Substitutions in a nanobody against a Croceibacter thioredoxin family protein

The target is a thioredoxin family protein from Croceibacter. Its site combines a helix bearing charged and hydrophobic side chains with neighbouring loops rich in aspartate. All structures and outcomes described here are computed, and none comes from an assay.

Target sequence: MKSIFLLVFMLSSVLIQAQQDDVWLTDYNEAQKIAREKKLPLFMYFTGSDWCKPCIKLKEDYFETSEFLNKTNDFVLLMVDRPYRLDIISEVQMEKNKALIKKYNKENTFPLMLLLDYKGKVLKDISGYSGDPRYYRAFINENS

Starting nanobody sequence: EVQLVESGGGLVQAGGSLRLSCVASGINIENASMAWYRQPPGNERDWVATIIRTRIYYADSVKGRFTVSRDNAKNTLYLQMNSLEPEDTATYYCWDSRRNIWGQGTLVTVSS

The two are predicted to dock like this:
């Protein structure tokens, strides 16, 4: 009885984690079309998935949480990853991302998150991560 | 090499239904970021729907009439099109956004 209850609870936890799909788009034009059609704000997130320690910590502390994932119907998310390794994203994706960095992240700040309205205007930004997710949580909650 | 092959297009009367298929090879469609686009005759490609794992977005013009689904065993993405209108006449494409790979397209003609 106790062991069966524990197995059912563990299976439920796995199902919750498996339902936390990757909600990040990777194509700007597609993200902008969805945001425009749905009249949703767009968050553009610049990261270095294999080298940016603050980016990795922010992902663990906030972007992987149920709190964040449950809110992702209220906005559109675009990930602009700039890894050092050549095998993490495709060459085509790397070229797209480098163009976005040149246009929107001229200071090469990582992490950087931009808020765009559904017409593509940059409204606000937040950059850096000190290890305290409250600021990113507030940025998302106050602008979505 | 990644390839996407659409099929299931054809001629249908207004109010009818069709199901389009996009068979993928060289990728695992289960977790892929995929989209359906359409190109009406003489016009630019227009967004129809996007699927990211289980999250699905639809264009307002097709919402409630079109449904995206996957069959992981067949490595196939589907577009179920119901209540078709003449304005749905287009060549329909599936797209792997992360690799920028398009299928060849399948023509849907909806007659009044």
């Amino acid at each position: 009885m106790k062991s069966i209850f524990l197995l059912v609870f563990m299976l439920s936890s796995v199902l919750i984690q498996a339902q936390q799909d990757d909600v990040w788009l990777t194509d700007y034009n597609e993200a902008q079309k969805i945001a425009r059609e749905k009249k949703l704000p767009l968050f553009m997130y610049f990261t270095g998935s294999d080298w940016c320690k603050p980016c990795i910590k922010l992902k663990e502390d906030y972007f992987e949480t149920s709190e964040f994932l449950n809110k992702t119907n209220d906005f559109v998310l675009l990930m602009v990853d700039r890894p050092y390794r050549l095998d993490i994203i495709s060459e085509v994706q790397m070229e797209k991302n480098k163009a976005l960095i040149k246009k929107y992240n001229k200071e090469n700040t990582f992490p950087l998150m931009l808020l765009l309205d559904y017409k593509g205007k940059v409204l606000k930004d937040i950059s850096g991560y000190s290890g305290d997710p409250r600021y990113y949580r507030a940025f998302i909650n106050e602008n979505s | 090499e990644v390839q996407l092959v659409e099929s299931g297009g054809g001629l249908v009367q207004a109010g009818g239904s069709l199901r389009l298929s996009c068979v993928a090879s060289g990728i695992n469609i289960e977790n892929a970021s995929m989209a359906w686009y359409r190109q009406p005759p003489g016009n630019e490609r227009d967004w129809v729907a996007t699927i990211i794992r289980t999250r699905i977005y639809y264009a307002d013009s097709v919402k409630g009439r079109f449904t995206v689904s996957r069959d992981n065993a067949k490595n196939t993405l589907y577009l179920q099109m119901n209540s078709l209108e003449p304005e749905d006449t287009a060549t329909y494409y599936c797209w792997d956004s992360r690799r920028n790979i398009w299928g060849q397209g399948t023509l849907v003609t909806v007659s009044s």

Numbering is sequential along each chain rather than following an antibody scheme. Initially, the binder's CDR2 and nearby framework cover the target helix from E30 to K38, while CDR3 reaches target T26, D27 and V92. Each step modifies the parent, meaning the best binder so far.

Step 1. I52T replaces a CDR2 isoleucine that rests against target D22 and L25. In this variant, predicted binding is much weaker than in the parent, which is retained. No reliable pose emerges; in this particular background, the loop may depend on isoleucine's hydrophobic bulk.

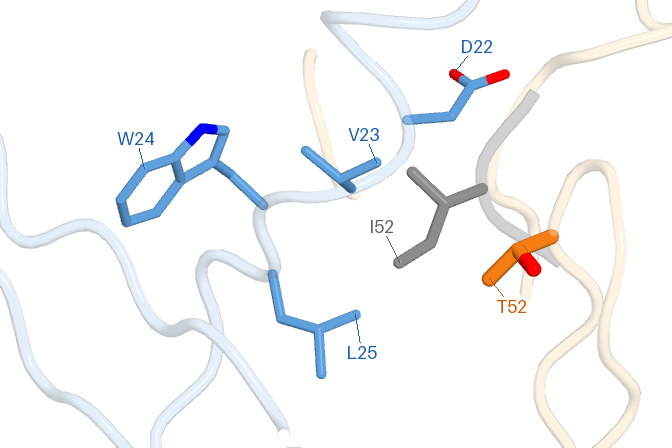
Binder I52T, with the old side chain gray, the new one orange, and target D22, V23, W24 and L25 blue. Dashes in these pictures mark polar contacts in a single prediction; the text counts only contacts that most of the models share.

Step 2. A35D in CDR1, A59G in CDR2 and S97H in CDR3 come together. The alanines graze target E30 and E37 respectively, and the serine's backbone hydrogen-bonds to target K96. The variant is predicted to bind far less tightly and is discarded. Its placement is uncertain. Repulsion between the new aspartate and target E30 is plausible, but no substitution is isolated.

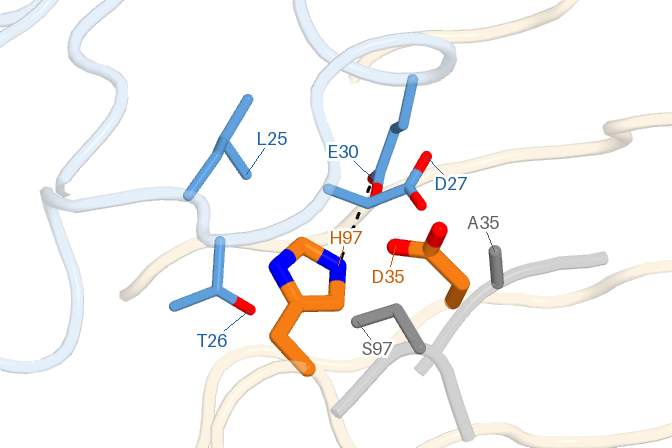
Binder S97H and A35D beside target L25, T26, D27 and E30.

Step 3. I52T is paired with Y57W in CDR2, where the isoleucine contacts target D22 and L25 and the tyrosine meets target I34. The computed effect on binding is unfavorable, so the parent stays. Again there is no dependable pose, although the smaller setback than with I52T alone suggests that tryptophan partly compensates.

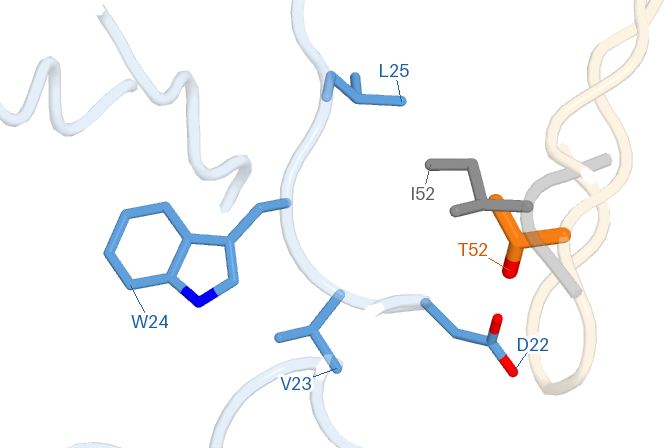
Binder I52T beside target D22, V23, W24 and L25.

Step 4. T54S accompanies Y57W in CDR2. The threonine has no persistent contact, while the tyrosine lies against target I34. The pair seems to help predicted binding and is carried forward. S54 brushes target D22, and W57 spans target L25 and I34. The larger ring probably covers this hydrophobic patch better, though serine may also contribute.

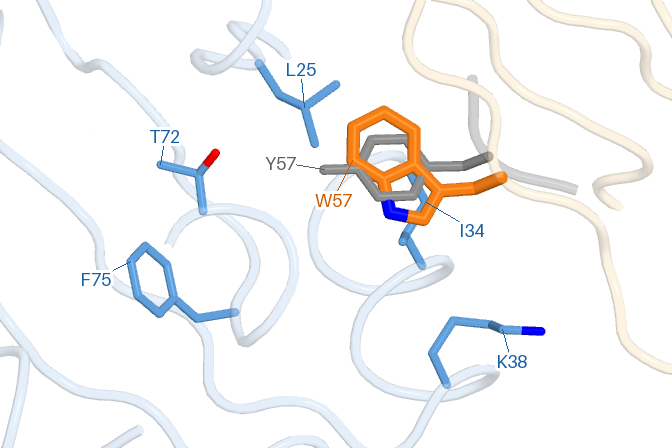
Binder Y57W among target L25, I34, K38, T72 and F75.

Step 5. R53G removes a CDR2 side chain that lies against target D22 and forms a salt bridge with it. Under this substitution, the modelled interaction is favored, and the variant becomes the parent. G53 only skims D22, while binder framework D46 gains a salt bridge to target K33. Glycine's small size and backbone freedom may let the loop settle, outweighing the lost charge pair.

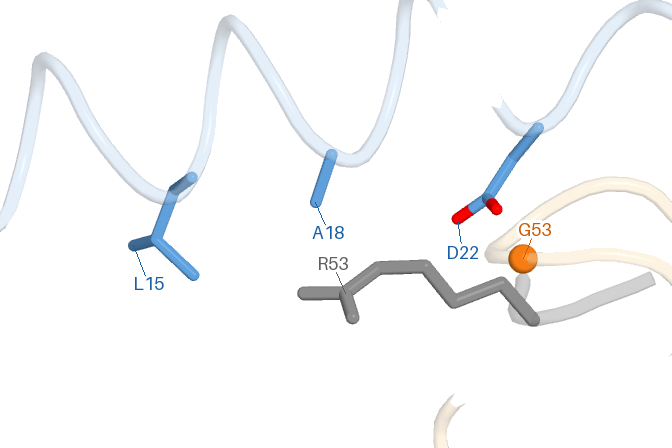
Binder R53G near target L15, A18 and D22.

Step 6. G53K and W57M replace the glycine skimming target D22 and the tryptophan resting on target I34. Predicted binding is much weaker than in the parent, and neither is kept. K53 contacts D22 and M57 still meets I34, but binder T50 loses I34 and binder R98 loses its hydrogen bond to the target W24 backbone. Added bulk at 53, loss of the ring at 57, or both may shift the binder.

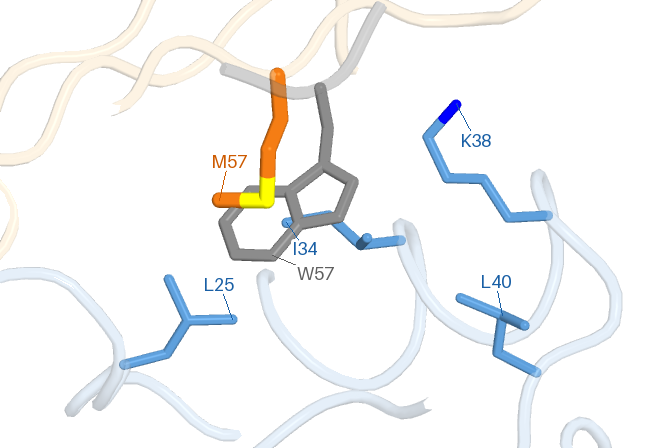
Binder W57M among target L25, I34, K38 and L40.

Step 7. R55Q changes a CDR2 arginine that hydrogen-bonds to target T72. The variant is expected to bind far less tightly than the parent and is dropped. It cannot be placed with confidence; the shorter, neutral glutamine may be unable to reproduce arginine's hold on that residue.

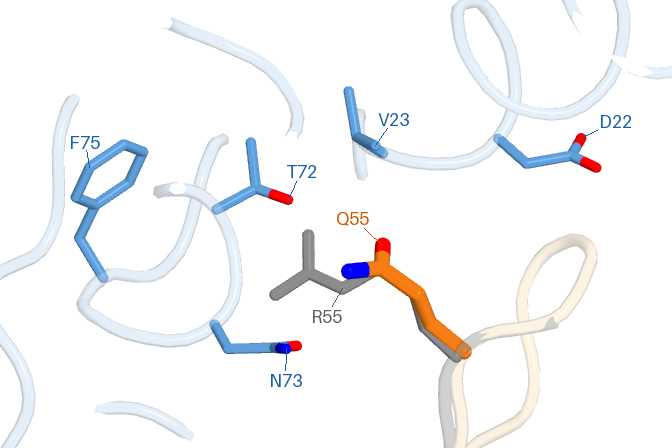
Binder R55Q, laid onto the parent's pose, near target V23, T72 and N73.

Step 8. R55L is combined with R98T in CDR3. R55 hydrogen-bonds to target T72, while R98 bonds to the target W24 backbone and leans on target T26. The computed effect is strongly unfavorable, leaving the parent in place. No trustworthy pose results. Both replacements sacrifice reach and positive charge, and either could be responsible.

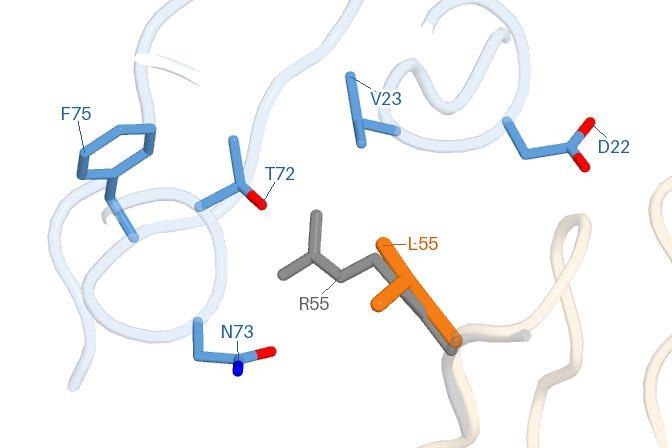
Binder R55L, laid onto the parent's pose, near target V23, T72 and N73.

Step 9. R98V alone replaces the arginine that meets target T26 and the W24 backbone. It appears to hurt predicted binding severely and is not kept. V98 makes only glancing contact with target T26, S90 and Q93, and the bridge from binder D46 to target K33 disappears. Valine's side chain is short and cannot hydrogen-bond, which probably suits this acidic loop poorly.

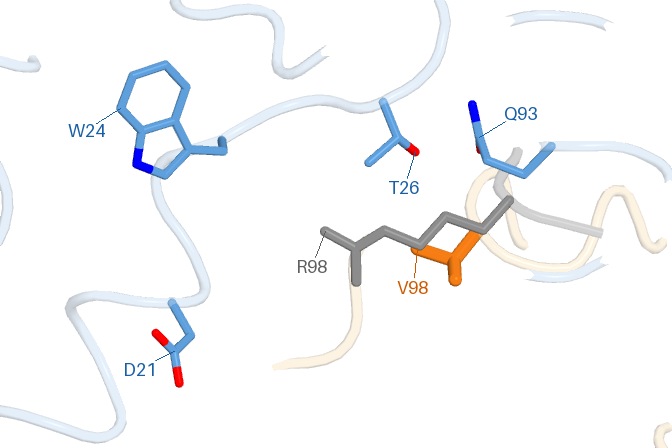
Binder R98V near target D21, W24, T26 and Q93.

Step 10. I52T is made in the parent carrying G53, S54 and W57, where the isoleucine touches target D22. Here the modelled interaction is favored, and the substitution is adopted. T52 hydrogen-bonds to the backbone of target D22 and W24 and nestles against V23 and L25. Binder G53 gains a backbone-to-backbone bond with target D22, and binder S54 bonds to target D21 through both backbone and side chain. The contrast with step 1 suggests that the remodelled loop lets threonine's hydroxyl reach its partners.

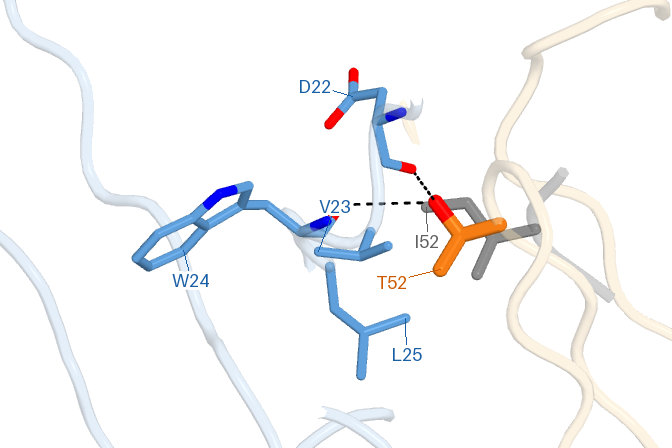
Binder I52T alongside target D22, V23, W24 and L25.

Step 11. T52S and S54L alter the threonine lying along target D22 to L25 and the serine bonded to target D21. Predicted binding is much weaker, so the parent stands. S52 retains only the D22 backbone bond, and L54 meets target Q19 instead. Binder D60 gains packing with target E37, but binder G53 loses its D22 bond, and W47 and W57 lose target K33 and L40 respectively. Removing a methyl at 52 and a hydroxyl at 54 may jointly loosen the network.

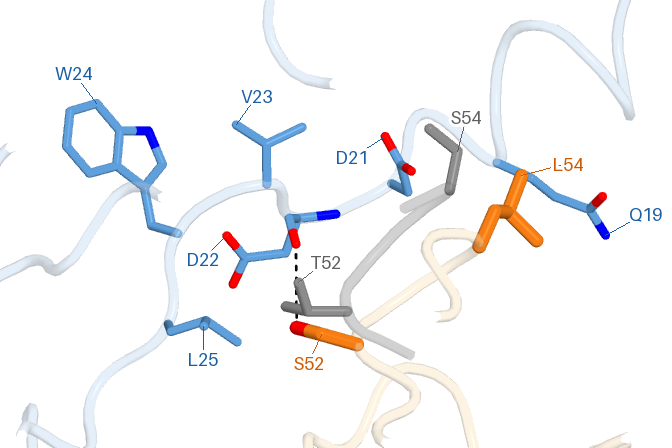
Binder T52S and S54L beside target Q19 and D21 to L25.

Step 12. I29V and E30R in CDR1 accompany R99N in CDR3. Binder I29 has no stable contact, binder E30 grazes target A18, and R99 grazes target S90. The variant is predicted to bind more tightly, and all three are carried forward. V29 and R30 make no lasting contact, N99 brushes target S90 and V92, and binder D60 gains packing with target E37. These contacts do not readily explain the gain.

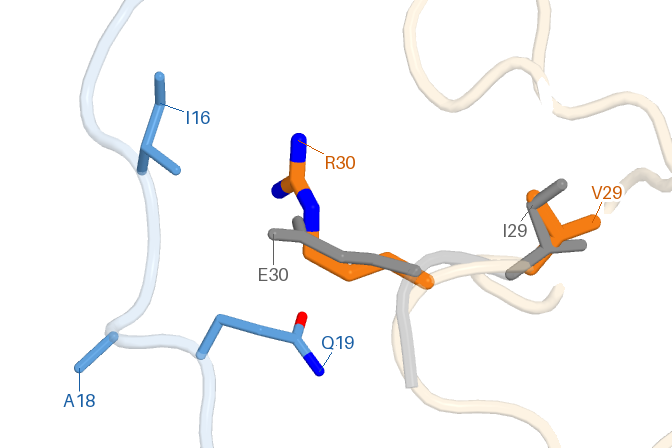
Binder E30R and I29V near target I16, A18 and Q19.

Step 13. N31R and A32S change CDR1 residues without stable contacts, while W57Y replaces the ring lying against target I34, L40 and N73. The computed effect is strongly unfavorable, and the set is discarded. None of the new residues engages the target steadily, and binder D60 loses its packing with target E37. Losing tryptophan's broad surface is a likely cause, though the CDR1 changes cannot be excluded.

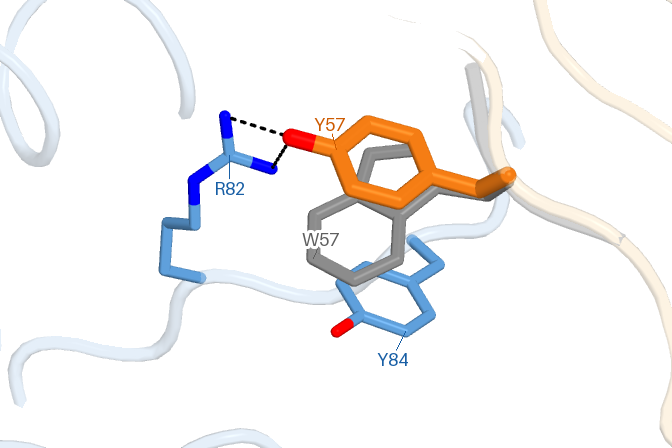
Binder W57Y, with the parent laid onto the new pose, near target R82 and Y84.

Step 14. G53R restores arginine where glycine's backbone bonds to that of target D22. This seems to hurt predicted binding greatly, so glycine stays. R53 touches D22 without that bond, binder T52 loses target V23 and L25, and binder W57 trades target L40 for L25. As may also happen with lysine, a long side chain probably prevents the loop from lying close.

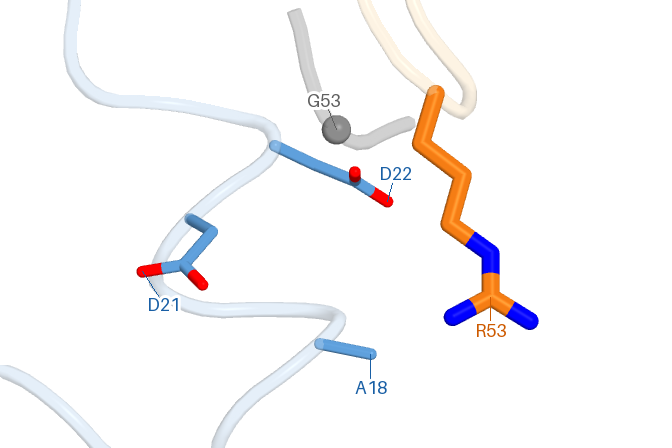
Binder G53R near target A18, D21 and D22.

Step 15. R30T, T52F and R55Q are introduced together. Binder R30 has no steady partner, T52 bonds and packs along target D22 to L25, and R55 contacts target V23 and hydrogen-bonds to N73 and the T72 backbone. The modelled interaction is heavily disfavored, and the parent is retained. No reliable pose is available. R55Q is already costly alone in step 7, and phenylalanine may add crowding while removing a hydroxyl.

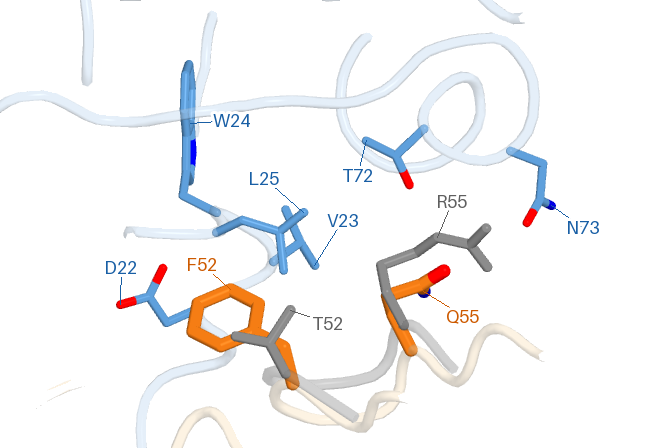
Binder T52F and R55Q, laid onto the parent's pose, near target D22 to L25, T72 and N73.

Step 16. W95D replaces a CDR3 tryptophan lying across target D27 and E30. Predicted binding is much weaker than in the parent, and the substitution is dropped. D95 sits near the negative charge of target E30, binder D46 loses its bridge to target K33, and binder T52 and R55 lose target V23. Repulsion and lost packing probably unsettle the wider interface.

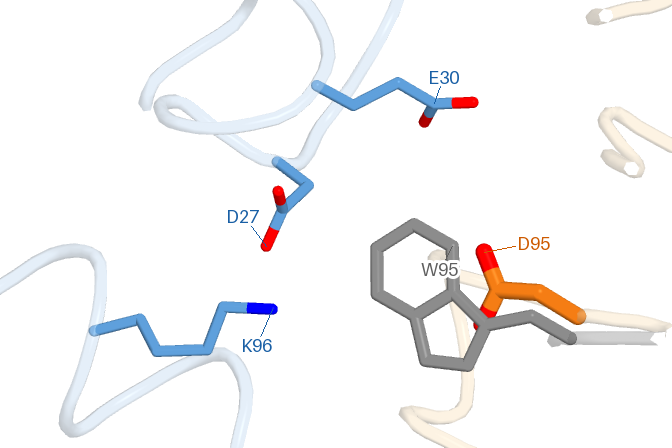
Binder W95D near target D27, E30 and K96.

The best design overall is that of step 12, carrying I29V, E30R, I52T, R53G, T54S, Y57W and R99N. It is predicted to bind far better than the starting nanobody, with a confidently modelled interface.

Final sequence: EVQLVESGGGLVQAGGSLRLSCVASGINVRNASMAWYRQPPGNERDWVATITGSRIWYADSVKGRFTVSRDNAKNTLYLQMNSLEPEDTATYYCWDSRNNIWGQGTLVTVSS

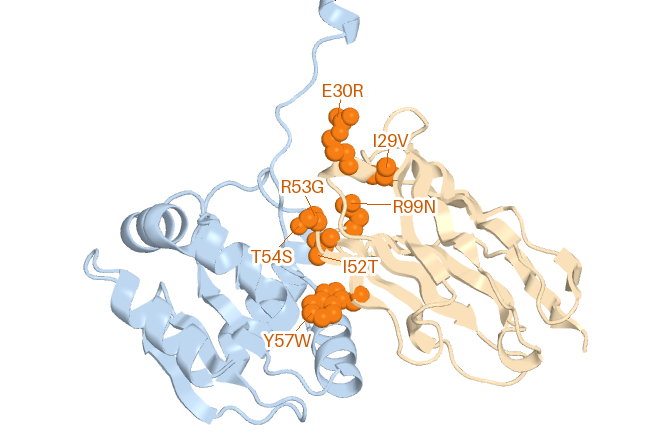
The final complex, with the target pale blue, the binder pale orange, and side chains that differ from the start as orange spheres.

For this target, the predictions favor a CDR2 that lies close along target D21 to L25, with threonine at binder position 52, glycine at 53 and serine at 54. Threonine helps only in the remodelled loop. They also favor tryptophan at 57 over target I34 and L40, tryptophan at 95 over target D27 and E30, and arginines at 55 and 98 reaching toward target T72 and the acidic loop respectively. Binder D46, W47, T50, Y58 and D60 support the target helix, although no substitution tests them. The predictions argue against long side chains at 53, shorter neutral replacements for either arginine, aspartate at 95 and, less certainly, smaller residues at 57.